A binder for this site on the Bacillota SsrA-binding protein must suit two different surfaces. One is a helix in which alanines, a tyrosine and a methionine lie among charged side chains. The other is a patch of strands and loops where hydrophobic residues sit beside both acids and bases.

Target sequence: MKIVTVNKSASFEYFIEEKFEAGIVLEGAEVKSLRLGKASLSESFCLVERGEVFLKNMHIALYDKSGAFSTRDSRKDRKLLLHRQEIAKIAGKVNRSGYTLVPLKVYFKDALVKVEIALCRGKHTYDKKRSLAERDAKRAADREAKEYMQ

The starting design is an 81-residue, three-helix minibinder: PTPAEQRAHKRYGKTQVRKVVRLVRRFVNGPITARQADAAAAQLLIRAERQMRRMGMSRREIRKLRRFVERQRKRLRAFYQ

All structures and binding outcomes here are computed, and none has been measured. Residues belong to the binder unless marked as the target's.

## Variant 1

Should G13A, Q36Y and A39H be made, recognition of the target is predicted to deteriorate. In the start, G13 in helix 1 grazes target Y148. In helix 2, A39 rests against target E43, while Q36 lies on target F45 and hydrogen-bonds to the target S44 backbone. Two new rings may crowd this patch, but the variant cannot be placed reliably. The start remains the current lead.

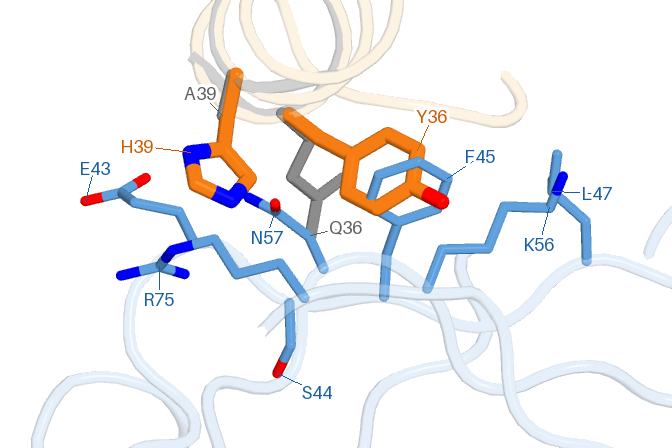
Q36Y and A39H are overlaid on the earlier pose near target E43, S44 and F45, with old side chains gray, new ones orange and target residues blue. In every panel, a dashed line is a polar contact in that particular model; the text counts only contacts that most of the models share.

## Variant 2

N29T with Q36S greatly weakens predicted binding. N29, ending helix 1, only brushes target G98. Serine may be too short to reach the target S44 backbone as Q36 does, though the pose is uncertain and either mutation could be responsible.

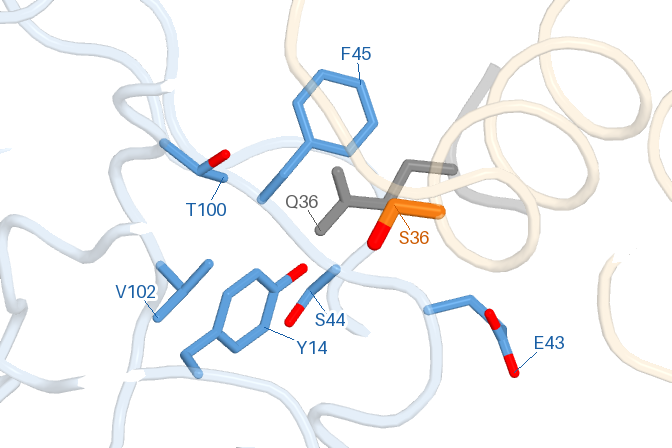
Q36S is overlaid on the earlier pose near target S44 and F45.

## Variant 3

Next is R71E, and the predicted call is reduced binding. R71 in helix 3 lies just within reach of target E144. No dependable pose emerges, but repulsion between two acids is a plausible cause.

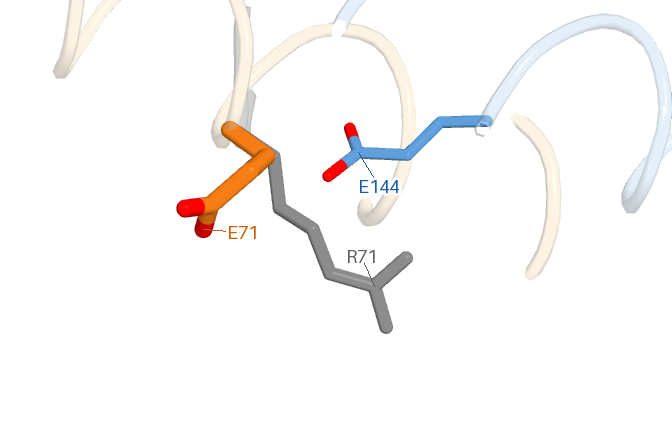
R71E is shown with target E144.

## Variant 4

For the K14D variant, the computed strength of binding grows. This helix 1 position touches target M149 before and after, while nearby K10 gains a hydrogen bond to that methionine's backbone. An acid one turn away may help orient the lysine. K14D enters the current lead.

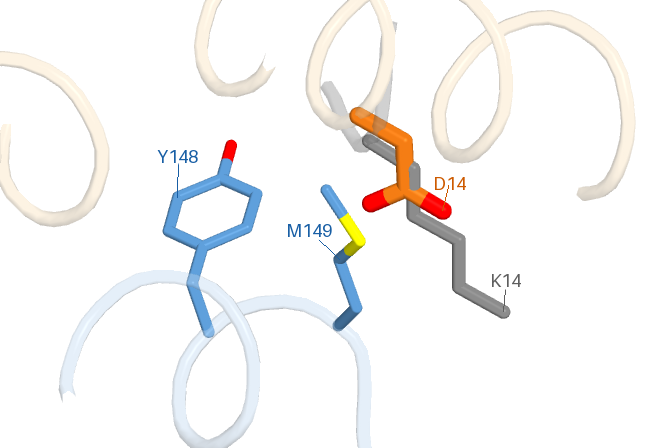
K14D is shown with target Y148 and M149.

## Variant 5

Should G13A and P31Q be made, modelled recognition continues essentially unaltered. A13 settles against target Y148. In the loop, Q31 keeps proline's backbone hydrogen bond to target T100 and adds a bond to the target V94 backbone. The extra contacts bring no clear benefit, and the pair is set aside.

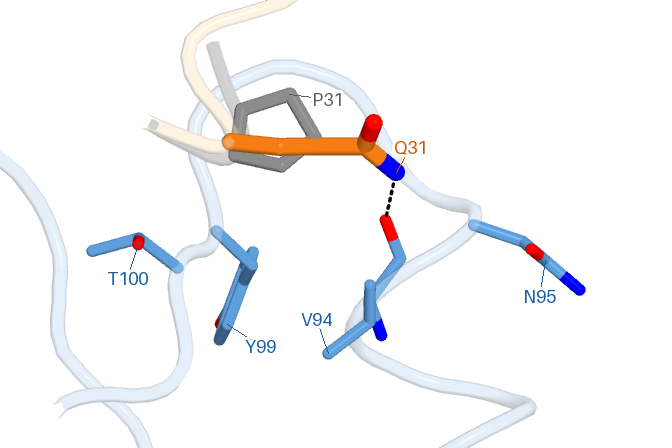
P31Q is shown with target V94 and T100.

## Variant 6

Together, G13L, R26F and R75N weaken predicted binding. L13 still only skims target Y148, and F26 meets target L47 as arginine does. In helix 3, however, N75 gives up arginine's contact with target A140 and its salt bridge to target E144. That loss is a likely cause, although it is not tested alone.

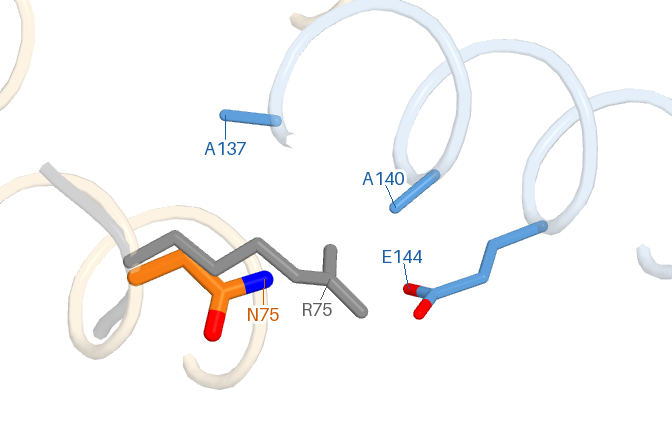
R75N is shown with target A137, A140 and E144.

## Variant 7

For K10R with R71E, the prediction is reduced binding. R10 loses lysine's hydrogen bond to the target M149 backbone, and E71 puts a negative charge beside target E144. Both may cost something, and repulsion would also fit the result for R71E alone.

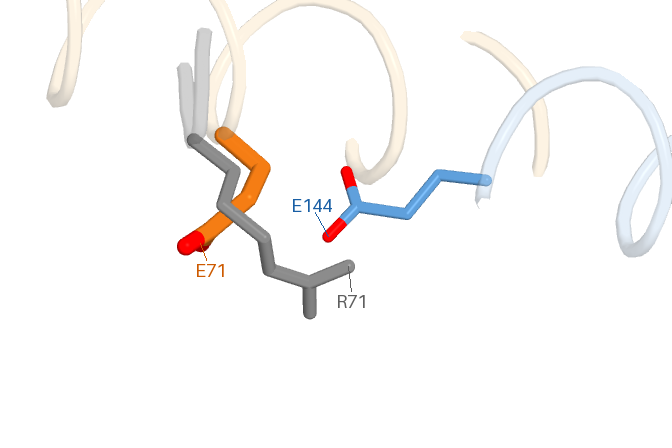
R71E appears beside target E144.

## Variant 8

For the Q43T variant, the expected strength of binding persists. Threonine in helix 2 retains glutamine's packing against target R75 and adds a hydrogen bond to target N57. A new bond often just replaces one to water, which may explain the even trade. The current lead keeps Q43.

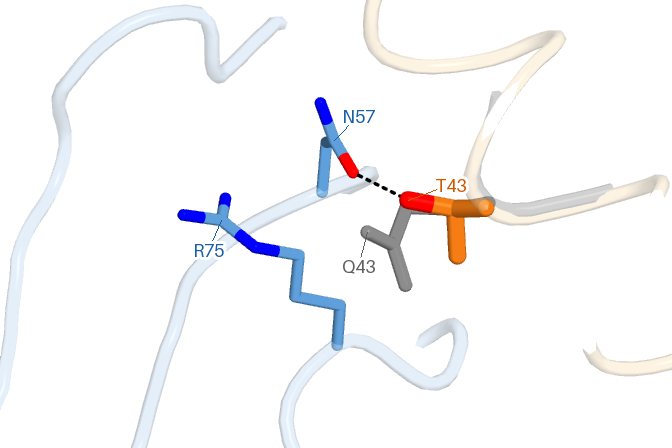
Q43T is shown with target N57 and R75.

## Variant 9

Should P31Q and Q43T be made together, predicted recognition improves. Q31 keeps the backbone bond to target T100 and now leans on target V94, and T43 again bonds to target N57, although R35 loses its salt bridge to target E43. Neither mutation gives a gain in its earlier setting, so small benefits may be adding up. Both join the current lead.

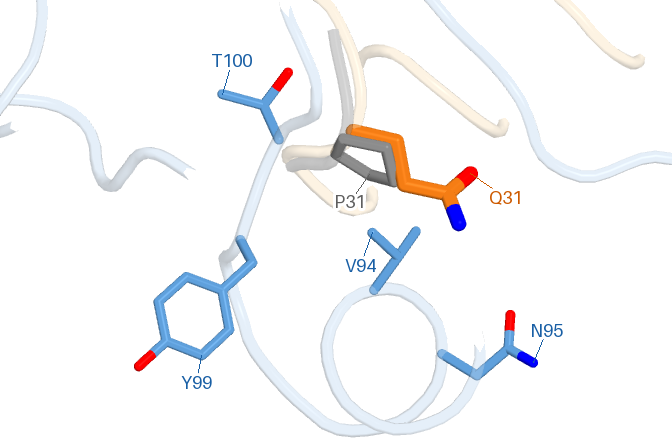
P31Q appears with target V94, N95, Y99 and T100.

## Variant 10

T43N weakens modelled binding. Asparagine, like threonine, bonds to target N57 and touches target R75, so the contacts do not explain the drop.

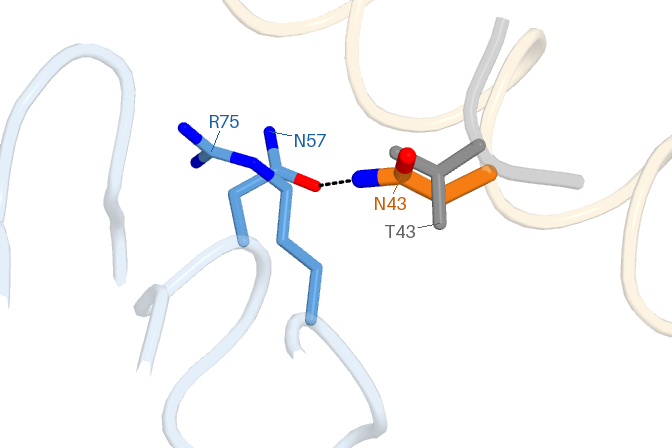
T43N is shown with target N57 and R75.

## Variant 11

With D14F, V17L and Q36N, the predicted call is reduced binding. F14 adds contact with target Y148, but L17 loses valine's contact with target M149, and K10 no longer bonds to that residue. N36 keeps glutamine's partners despite being shorter. The cost may therefore lie around the target methionine, though no single mutation can be blamed.

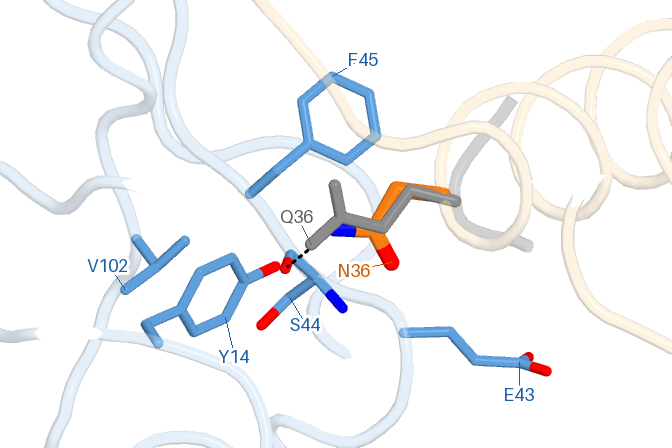
Q36N is shown with target E43, S44 and F45.

## Variant 12

For the K10W, Q36T and R50Y variant, computed binding strength shrinks sharply. W10 forfeits the bond to target M149, and Y50 in helix 2 loses a glancing contact with target R72. T36 still meets target F45 but loses target E43 and the bond to the target S44 backbone. Loosening the hold on both surfaces at once could explain the large decline.

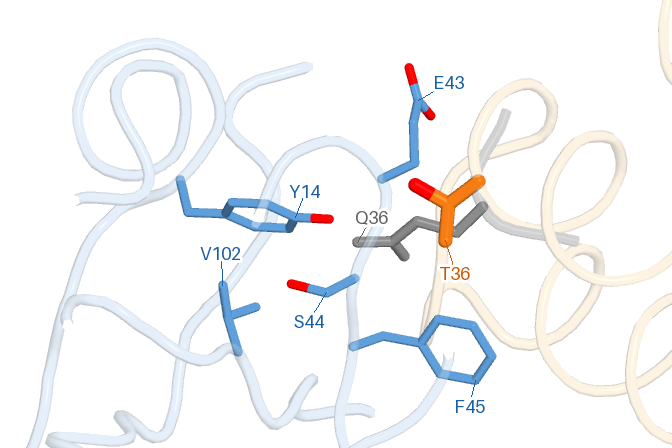
Q36T is shown with target E43, S44 and F45.

## Variant 13

Should V17F, K64R and L65K be made, recognition is expected to deteriorate. F17 touches target Y148 and M149 but loses target A145. In helix 3, R64 drops lysine's bond to the target Y148 backbone, and K65 abandons leucine's packing against that tyrosine. Compact hydrophobic groups probably fit here better than a ring at 17 combined with a charge at 65.

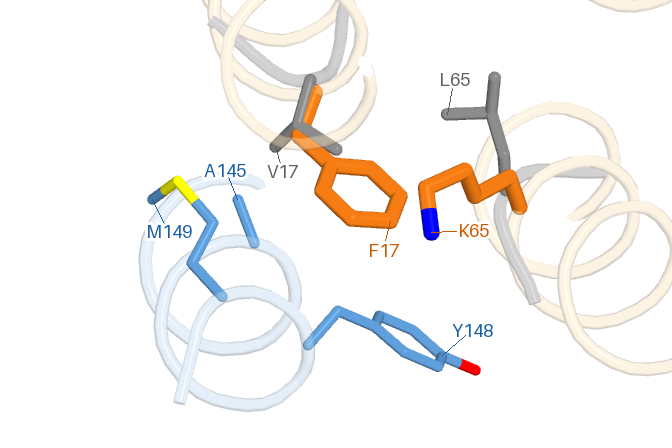
V17F and L65K are shown with target A145, Y148 and M149.

## Variant 14

G13D, R26L and F27N, all in helix 1, together strengthen predicted binding. Where glycine makes little contact, D13 lies against target Y148 and hydrogen-bonds to it. L26 stays on target L47, while R22 takes over the salt bridge that R26 makes with target E49. N27 largely withdraws from target E134. The credit cannot be divided, and all three enter the current lead.

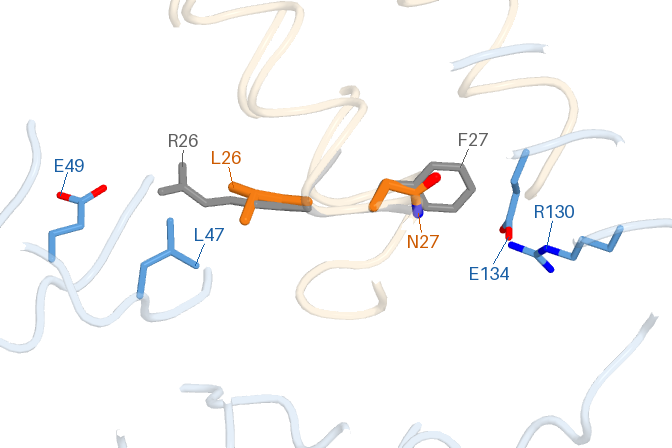
R26L and F27N are shown with target L47, E49 and E134.

## Variant 15

For D13A with L65F, the prediction is little change in binding. Both positions lose hydrogen bonds to target Y148 but remain against it, suggesting that covering this tyrosine matters more than bonding to it. The current lead stands.

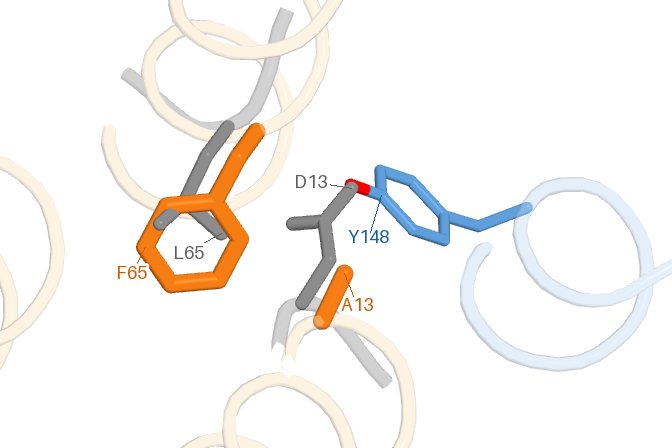
D13A and L65F are shown with target Y148.

## Variant 16

For the V21W variant, modelled binding strength falls steeply. V21 in helix 1 lightly touches target A141, D142 and A145. Tryptophan bonds to target D142 and spreads over target A145, K146 and M149, but V24 loses contact with target K138. Despite its added contacts, the large ring may wedge the helices out of their close fit.

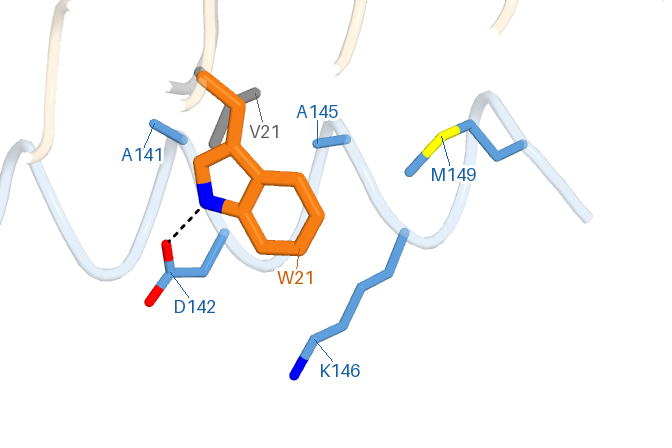
V21W is shown with target D142, A145, K146 and M149.

## Variant 17

Should D13A and K64R be made, predicted recognition stays about the same. A13 again touches target Y148 without a hydrogen bond, while R64 gains one to its backbone. L65 loses its own bond to that tyrosine, and V17 slips off target M149. These changes may offset one another, and neither mutation is kept.

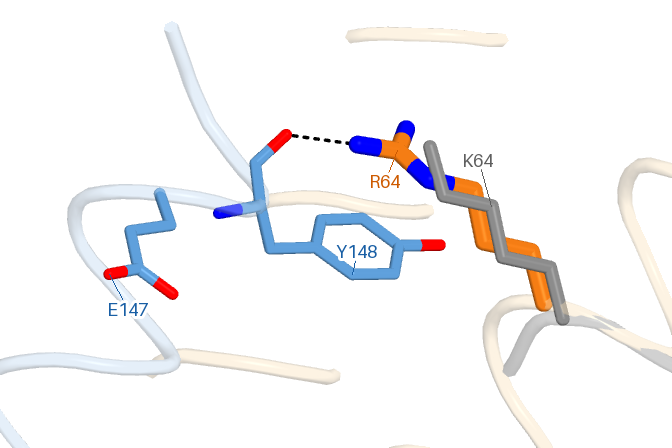
K64R is shown with target E147 and Y148.

## What the target wants

The best design is variant 14, which carries G13D, K14D, R26L, F27N, P31Q and Q43T and is predicted to bind far better than the start.

Final sequence: PTPAEQRAHKRYDDTQVRKVVRLVRLNVNGQITARQADAAAATLLIRAERQMRRMGMSRREIRKLRRFVERQRKRLRAFYQ

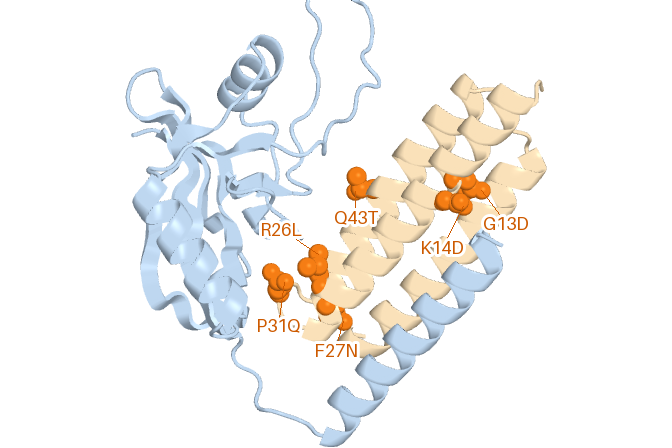
The final complex shows the target in pale blue and the binder in pale orange, with side chains that differ from the start as orange spheres.

Along the target helix, the predictions favor a close hydrophobic fit. V17, V24, V28, L65, F68 and F79 supply it, with a small valine at 21. Arginines at 71 and 75 pair with target E144, and R25 with target D142. Near the helix's end, aspartate is preferred to lysine at 14, with K10 bonding to the target M149 backbone. Position 13 appears to accept either aspartate or alanine against target Y148.

On the strands and loops, the favored design covers target F45 with I32, Q36 and A40, and target L47 with L26. Glutamine at 36 also reaches the target S44 backbone, and every variant replacing it fares worse, though always alongside other mutations. Q31 and T43 help as a pair, while R22 and R47 meet target E49 and D73.

The predictions argue against tryptophan at 21, glutamate at 71 and asparagine at 43, and more tentatively against shortening Q36 or R75 or charging position 65. They favor side chains that preserve the fit across both surfaces, since added contacts alone often bring no gain.